# Designing an antibody Fv against a Streptomyces I36 protein

The binder covers a surface of loops and short stretches of strand, where aromatic and aliphatic side chains lie among charged ones. This surface belongs to a peptidase inhibitor family I36 protein from Streptomyces zaomyceticus. All structures and binding outcomes here are computed estimates, and none has been measured.

Target sequence: MPWPPLAALAALTAAGLGLSTFLNGPDEPPASTAAGYERCAPRFVCFFSGSGGRGEMCAWEHDDAVWSEGDRACDWARKAAPRSVFDNGGADPKGFVHVAHFAANDFEDALGCVPRGARRDLALARPITSHIWATDC

Starting design: VH: QVQLVQSGAEVAKPGTSVKLSCKASGYTLTWQLTQWVKQRPGQGLEWIGTIDPVLGEIGYAQKFQGKATLTADKSSKTVYMHLSSLASEDSAVYYCARETRRGTPDFDYWGQGTSVTVSS VL: DIVMTQSHLSMSTSLGDPVSITCKASQDDDVYYAWYQQKPGQSPRRLIYSDSSRIIGVPDRFTGSGAGTDFTFTISSVQAEDLAVYYCQQESKFLSTFGGGTKLEIK

A model of the two together, with the target as the first chain:
Amino acid sequence: MPWPPLAALAALTAAGLGLSTFLNGPDEPPASTAAGYERCAPRFVCFFSGSGGRGEMCAWEHDDAVWSEGDRACDWARKAAPRSVFDNGGADPKGFVHVAHFAANDFEDALGCVPRGARRDLALARPITSHIWATDC
Amino acid sequence: QVQLVQSGAEVAKPGTSVKLSCKASGYTLTWQLTQWVKQRPGQGLEWIGTIDPVLGEIGYAQKFQGKATLTADKSSKTVYMHLSSLASEDSAVYYCARETRRGTPDFDYWGQGTSVTVSS
Amino acid sequence: DIVMTQSHLSMSTSLGDPVSITCKASQDDDVYYAWYQQKPGQSPRRLIYSDSSRIIGVPDRFTGSGAGTDFTFTISSVQAEDLAVYYCQQESKFLSTFGGGTKLEIK
Repeated sequence: MPWPPLAALAALTAAGLGLSTFLNGPDEPPASTAAGYERCAPRFVCFFSGSGGRGEMCAWEHDDAVWSEGDRACDWARKAAPRSVFDNGGADPKGFVHVAHFAANDFEDALGCVPRGARRDLALARPITSHIWATDC
Repeated sequence: QVQLVQSGAEVAKPGTSVKLSCKASGYTLTWQLTQWVKQRPGQGLEWIGTIDPVLGEIGYAQKFQGKATLTADKSSKTVYMHLSSLASEDSAVYYCARETRRGTPDFDYWGQGTSVTVSS
Repeated sequence: DIVMTQSHLSMSTSLGDPVSITCKASQDDDVYYAWYQQKPGQSPRRLIYSDSSRIIGVPDRFTGSGAGTDFTFTISSVQAEDLAVYYCQQESKFLSTFGGGTKLEIK
């Protein structure tokens, strides 16, 4: 009754795409093949300008007290609230597996908290300017 | 380079209190966890408690509940420990240390210690 | 609070020899452990965290291992500067305990 499983379509794409994704470097993740949330590497929390993990991405392994500054500056987020988030941080020996996020620098003016492993659309009224890893939501 | 600078030595009478400080200089890690550790002369290390200066969570060893009170001031990059009802067994060196919340590798930052002497 | 027991108060060893220091927790809290060094007259220094990970700058001769309630700290080839007291600690953000310490003496 149903047409062939998606594996048949994947086989066609795998033959065409598999060589191109690994020609740029042996250890670099194939970011060009990721869609949506899959762009968020393990041990990171990632915020996205679009829903469902779409659009521009900013990613952090650590806390960030000022999103607009430093090596991990998240420029698109200066004027716009993120539309989705993925907490891909995983386990932590001290239990810091959730992400609290804030409307002001230095972890002031709490906006929300992302539980471990959550992939969520966000409906924030204001931009995020800082986040910190937390043990509880 | 990160440095933790602790307040100077204290000499206090029994039944009084002291407030010790631990200040980070030259870094952005003022939001990291701070643990406090006691060491009496010739003795081992005793964990007193740990404070999260951002989210406000504090844990104490059972022995130090009611004896020690941890507070933090993010704007001055300083964590404080208040010791109450001082007695001779409170005479010790008190260390502070900052711990990374999350991330690798983990750096180890310790203060130089503050000597507290309780004498009549 | 749990009890962390280091069964040897002191150990003597020769330069270049391996040494292992043990630590036992009174119960398995499913948490991680750290190892500290304190040289005479100095502040403590963490060497090992999360059971087996070295702090940046700690030499490879220092290793940690173990699981459950039994933990071991090993110096693969003892050097003169390793004269110190070594402590284990239950690693937790808001509940912790140190072991009693093991003094390493070098002949």

Binder residues carry the prefix VH or VL and are numbered sequentially along each chain, not by an antibody scheme. Unprefixed residues belong to the target. Each candidate is built from and compared with the working design, the best so far.

## 1. VH Leu55Phe

VH Leu55, in CDR-H2, rests against the strand residues Ile132 and Ala134. The change is predicted to improve binding and enters the working design. Phenylalanine keeps the same partners, and its broad ring probably covers this nonpolar patch more fully.

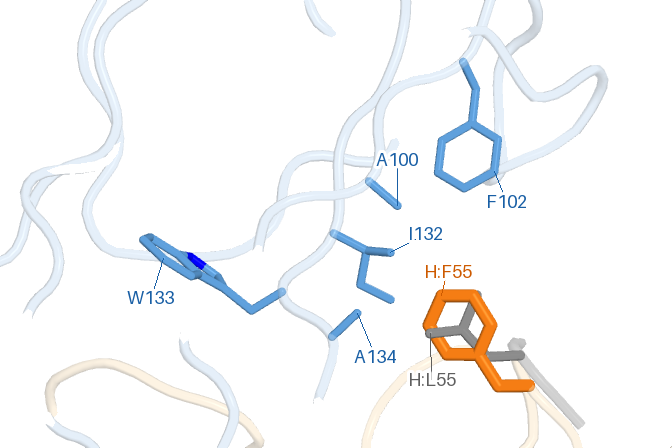
VH Leu55Phe near Ile132 and Ala134, with the old side chain gray, the new one orange and target residues blue. Dashes in these pictures mark polar contacts in a single prediction; some don't hold up in repeat predictions, and the text doesn't count them.

## 2. VH Arg102Lys

VH Arg102, in CDR-H3, hydrogen-bonds to the backbone of Gly89, Gly90, Ala91 and Phe96 and lies against Trp133. The prediction is essentially level, so arginine stays. Lysine reproduces these contacts, suggesting that either long, positive side chain can reach the backbone oxygens.

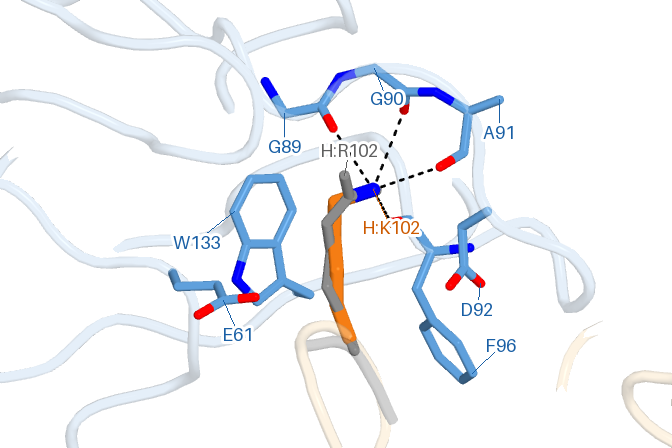
VH Arg102Lys with Gly89, Gly90, Ala91, Phe96 and Trp133.

## 3. VH Asp52Arg and VL Phe94Thr

Both original residues only graze Phe96. This candidate is expected to be a much weaker binder and is dropped. VH Arg52 hydrogen-bonds to Thr135, but VL Thr94 has no steady partner, the binder shifts, and VH Val54 leaves Phe107. Either the added bulk or the missing ring could be responsible.

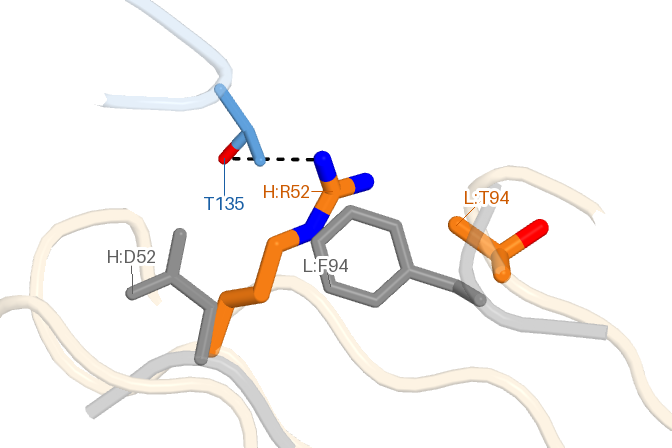
VH Asp52Arg and VL Phe94Thr with Thr135 drawn, the old binder overlaid on the new pose.

## 4. VH Thr100Ser and VH Arg102Leu

VH Thr100 makes a backbone hydrogen bond with Lys94, while VH Arg102 bonds to the loop around Gly89. The pair comes out far behind in the prediction. VH Ser100 barely reaches Lys94, and VH Leu102 retains only Trp133. Leucine's side chain cannot donate hydrogen bonds, a likely cost, though the serine may contribute.

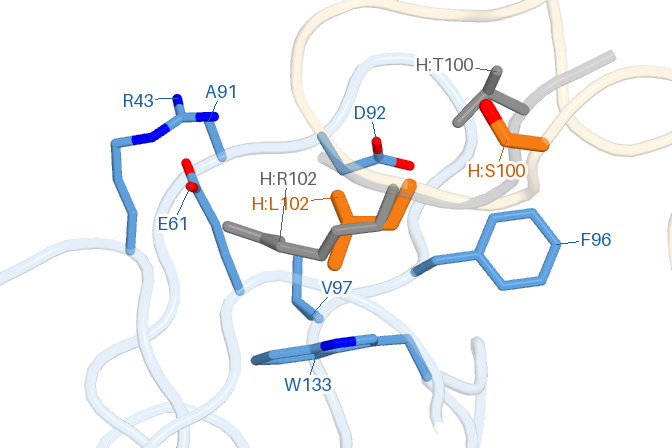
VH Arg102Leu and VH Thr100Ser near Asp92, Phe96 and Trp133.

## 5. VH Gly103Ile and VL Ser92Tyr

VH Gly103 brushes Glu61 and His62, and VL Ser92 brushes Pro93 and Lys94. Together the changes are expected to help, and both join the working design. VH Ile103 settles against Pro93, which VL Tyr92 only skims. The added nonpolar contact may outweigh the loss of VH Thr104's backbone bonds to Glu61 and His62, but neither change is tested alone.

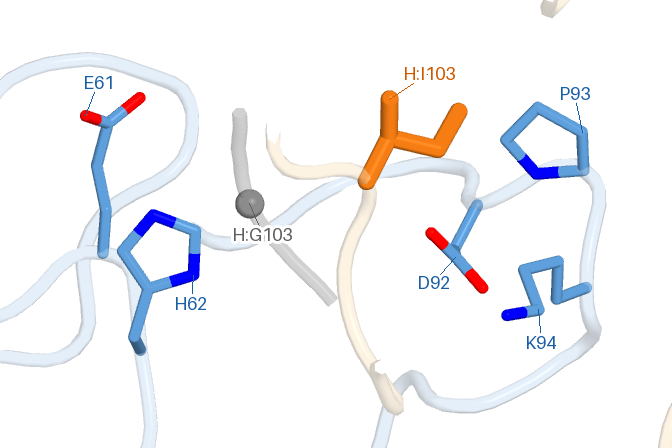
VH Gly103Ile near Glu61, His62 and Pro93.

## 6. VH Arg101Ser and VL Ser50Leu

VH Arg101 forms a salt bridge with Asp63 and lies against Phe96 and Ile132; VL Ser50 hardly meets Pro93. These changes are predicted to impair binding severely. VH Ser101 bonds to His62 and VL Leu50 contacts Pro93, but the pose moves and VH Arg102 loses its bonds to Gly89 and Phe96. Serine probably cannot replace arginine's reach and packing, although the leucine could also drive the shift.

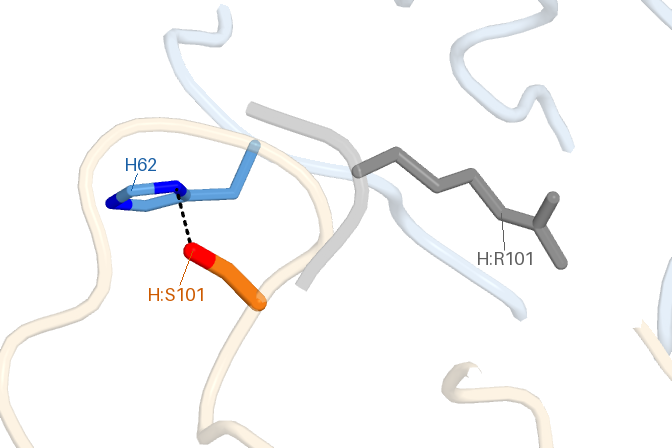
VH Arg101Ser with His62, the old binder overlaid on the new pose.

## 7. VH Arg102Lys and VL Phe94Ala

In the working design, VH Arg102 contacts Gly89, Asp92, Phe96 and Trp133, and VL Phe94 now leans on Phe96. A weaker binder is expected, and neither change is kept. The lysine holds its backbone bonds but packs only against Trp133, while the alanine loses Phe96. Since lysine alone was neutral on an earlier design, the lost aromatic contact is the likelier cause.

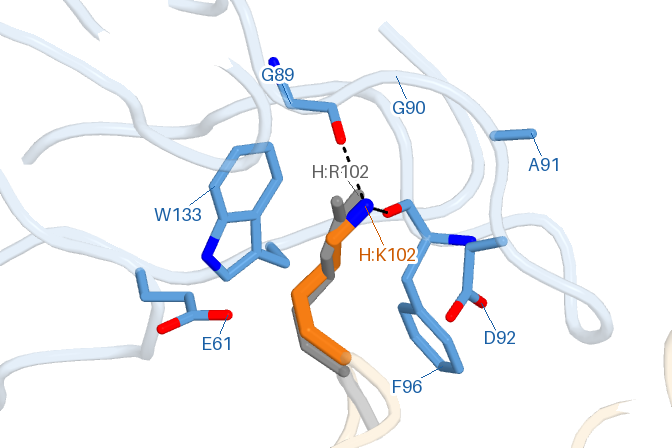
VH Arg102Lys with Gly89, Asp92, Phe96 and Trp133.

## 8. VH Val54Leu and VH Arg102Met

VH Val54 touches Phe107 and Ile132, and VH Arg102 bonds to the backbone of Gly89 and Phe96. The candidate falls far behind in the prediction. It has no reliable placement on the target, so contacts cannot explain the result. Methionine's lack of a charged, hydrogen-bonding tip is one possibility.

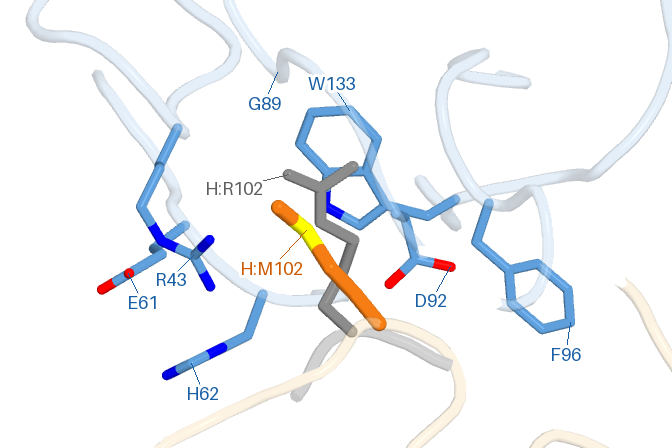
VH Arg102Met with Gly89, Asp92, Phe96 and Trp133 drawn.

## 9. VH Arg101Lys and VH Ile103Tyr

VH Arg101 pairs with Asp63, and VH Ile103 sits against Pro93. The combination is expected to hurt badly. The modelled pose is too uncertain to show new contacts or to separate the two changes.

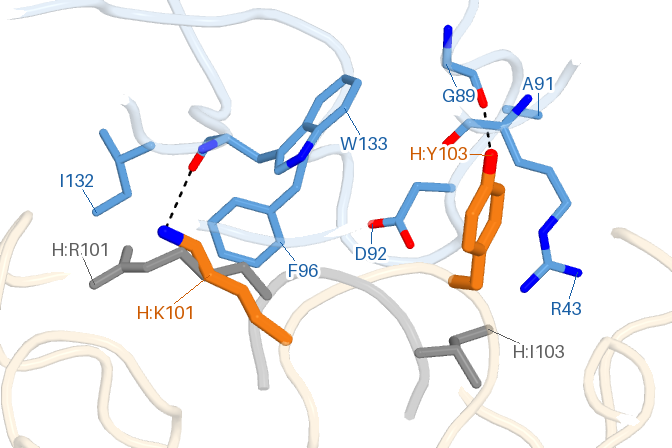
VH Ile103Tyr and VH Arg101Lys with Asp92, Phe96, Ile132 and Trp133 drawn.

## 10. VH Thr100Gly

VH Thr100 now makes only slight contact with Lys94. Glycine is predicted to impair binding, so threonine remains. The new backbone hydrogen bond to Lys94 does not explain this. Glycine may loosen CDR-H3, and VL Arg46 also comes close to the like-charged Lys94.

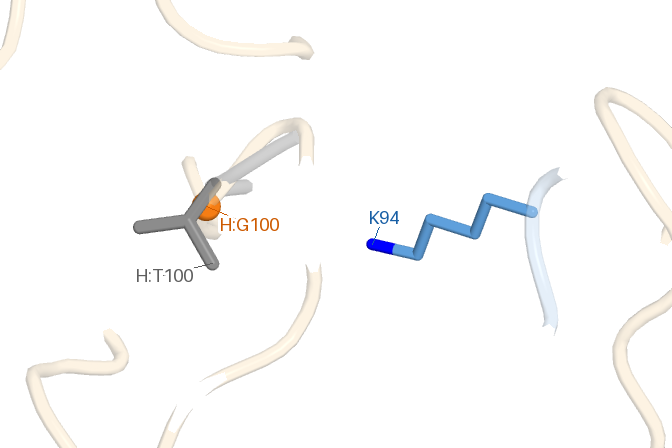
VH Thr100Gly beside Lys94.

## 11. VH Phe55Tyr and VH Arg102Lys

VH Phe55 covers Ile132 and Ala134, while VH Arg102 bonds to Gly89 and Phe96. This candidate is expected to be a far weaker binder. The tyrosine barely meets the patch, the lysine loses the Phe96 bond, and VH Val54 parts from Phe107. The added hydroxyl may fit poorly on this nonpolar surface, though the lysine could share the cost.

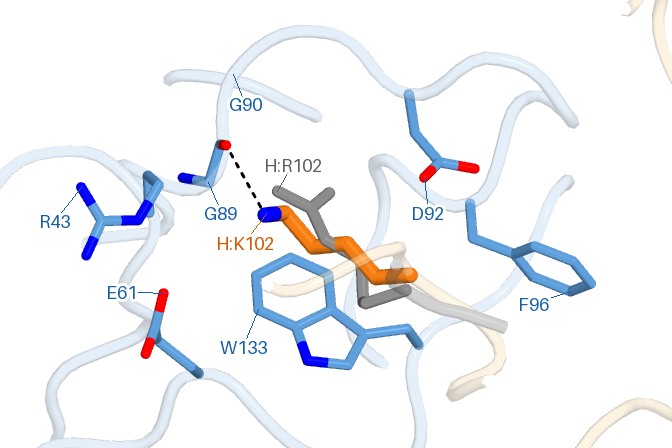
VH Arg102Lys near Gly89, Asp92, Phe96 and Trp133.

## 12. VH Arg101Lys and VL Lys93Arg

VH Arg101 engages Asp63, Phe96 and Ile132, whereas VL Lys93 only grazes Lys94. The swap is predicted to impair binding greatly. VH Lys101 keeps the salt bridge and trades Ile132 for Trp133, while VL Arg93 contacts Lys94 and bonds backbone to backbone with Pro93. These contacts hardly explain so large a drop. With candidates 6 and 9, it suggests that VH position 101 needs arginine's shape as well as its charge.

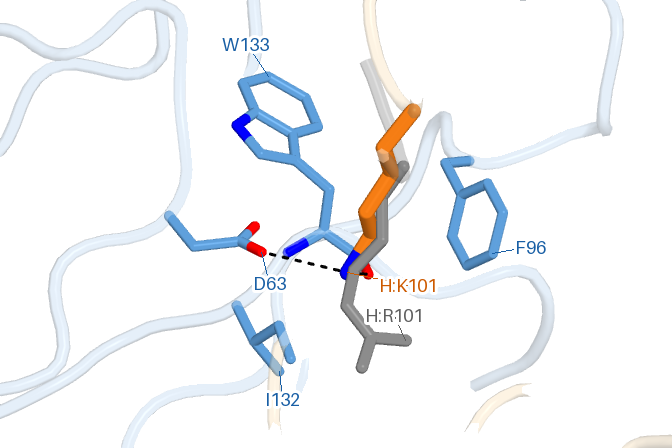
VH Arg101Lys with Asp63, Phe96, Ile132 and Trp133.

## 13. VH Phe55Gln and VL Lys93Gln

VH Phe55 rests on Ile132 and Ala134, and VL Lys93 lightly touches Lys94. The pair comes out behind in the prediction. In a shifted pose, VH Gln55 gives up Ile132 and hydrogen-bonds to Thr135, while VL Gln93 makes a backbone bond with Pro93. The polar contacts apparently do not repay the lost nonpolar cover.

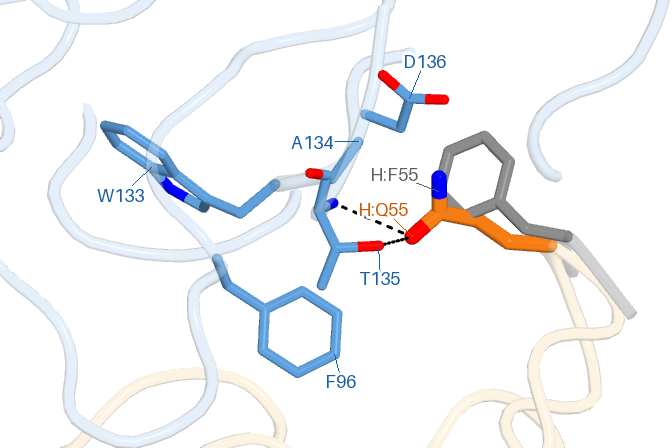
VH Phe55Gln near Ala134 and Thr135, the old binder overlaid on the new pose.

## 14. VH Ile103Lys and VL Lys93Trp

VH Ile103 contacts Pro93, and VL Lys93 sits at the edge of Lys94. The changes are expected to hurt and are set aside. VH Lys103 turns to His62, VL Trp93 lies against Lys94 and Gly95, and the salt bridge from framework VH Lys74 to Glu108 disappears. Leaving Pro93 may matter, but the cause is not isolated.

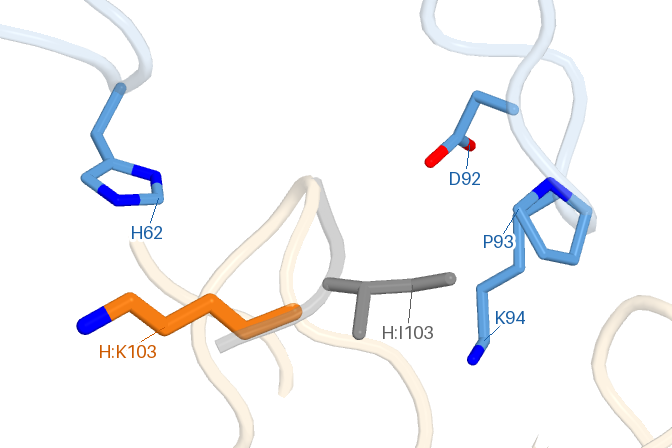
VH Ile103Lys with His62, Asp92, Pro93 and Lys94.

## 15. VH Trp31Lys

VH Trp31, in CDR-H1, lies against Asp106 and Phe107. Lysine makes this an expected weaker binder, so tryptophan stays. The new side chain touches only Phe107, and VH Lys74 again loses Glu108. A broad aromatic face probably suits this spot better than a thin, charged chain.

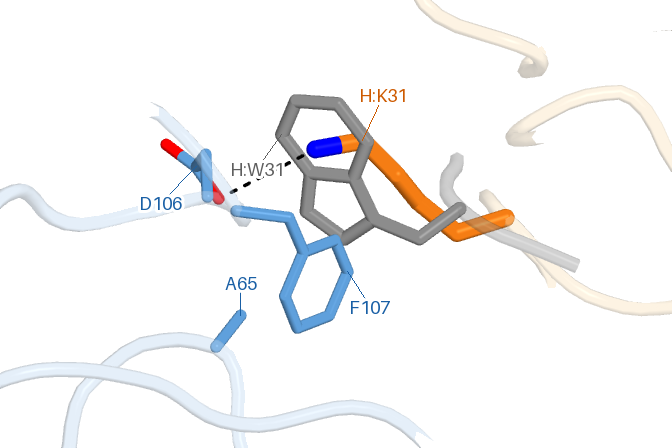
VH Trp31Lys with Ala65, Asp106 and Phe107.

## 16. VH Glu57Arg and VH Thr104Asp

VH Glu57 has no steady partner, and VH Thr104 rests against His62. The candidate comes out ahead in the prediction, and both changes are kept. VH Arg57 hydrogen-bonds to Thr135 and VH Asp104 stays on His62, although VH Ile103 leaves Pro93. The glutamate approached Asp136 in some earlier models, so reversing its charge may help, but the aspartate's share is unknown.

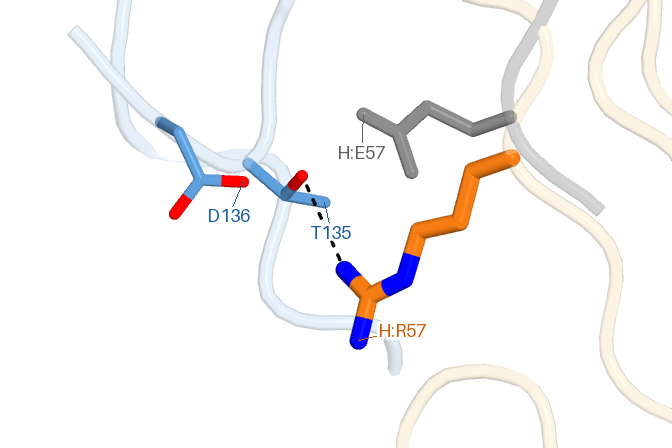
VH Glu57Arg with Thr135 and Asp136.

## The resulting design

Candidate 16 is the best overall, carrying VH Leu55Phe, Glu57Arg, Gly103Ile and Thr104Asp, plus VL Ser92Tyr. It is expected to be a much stronger binder than the starting design, and its interface is modelled with confidence.

Final sequence: VH: QVQLVQSGAEVAKPGTSVKLSCKASGYTLTWQLTQWVKQRPGQGLEWIGTIDPVFGRIGYAQKFQGKATLTADKSSKTVYMHLSSLASEDSAVYYCARETRRIDPDFDYWGQGTSVTVSS VL: DIVMTQSHLSMSTSLGDPVSITCKASQDDDVYYAWYQQKPGQSPRRLIYSDSSRIIGVPDRFTGSGAGTDFTFTISSVQAEDLAVYYCQQEYKFLSTFGGGTKLEIK

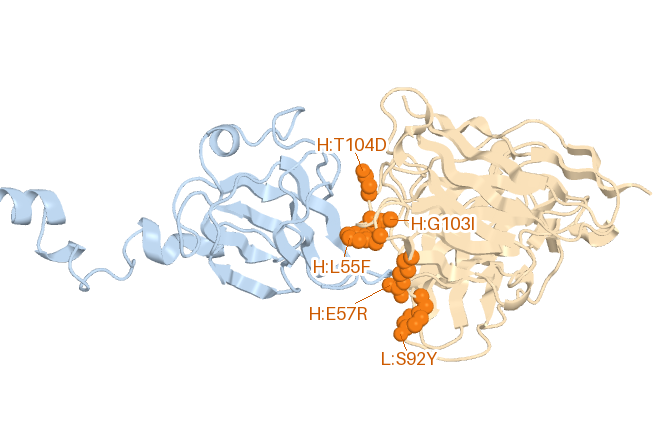
The final complex, with the target pale blue, the binder pale orange and side chains that differ from the start as orange spheres.

## What this target wants

The predictions favor two long, positive side chains in CDR-H3. VH Arg101 pairs with Asp63 and lies across Phe96, Ile132 and Trp133. VH Arg102 bonds to the backbone of Gly89, Gly90 and Phe96, and lysine matches it only when introduced alone.

Around them, the models favor aromatic and aliphatic cover: VH Trp31 and Val54 on Phe107, VH Phe55 on Ile132 and Ala134, VH Leu33 and VL Phe94 on Phe96, and VL Tyr32 on Pro93. Acidic VH Glu99 and VL Glu91 complement Lys94, while VH Arg57 reaches Thr135.

The predictions argue against glycine at VH 100 and lysine at VH 31. With less certainty, because these changes come in pairs, they disfavor replacing VH Arg101, nonpolar residues at VH 102, polar groups at VH 55 and small residues at VL 94. A new hydrogen bond is no guarantee of predicted gain, especially when it comes at the expense of nonpolar packing.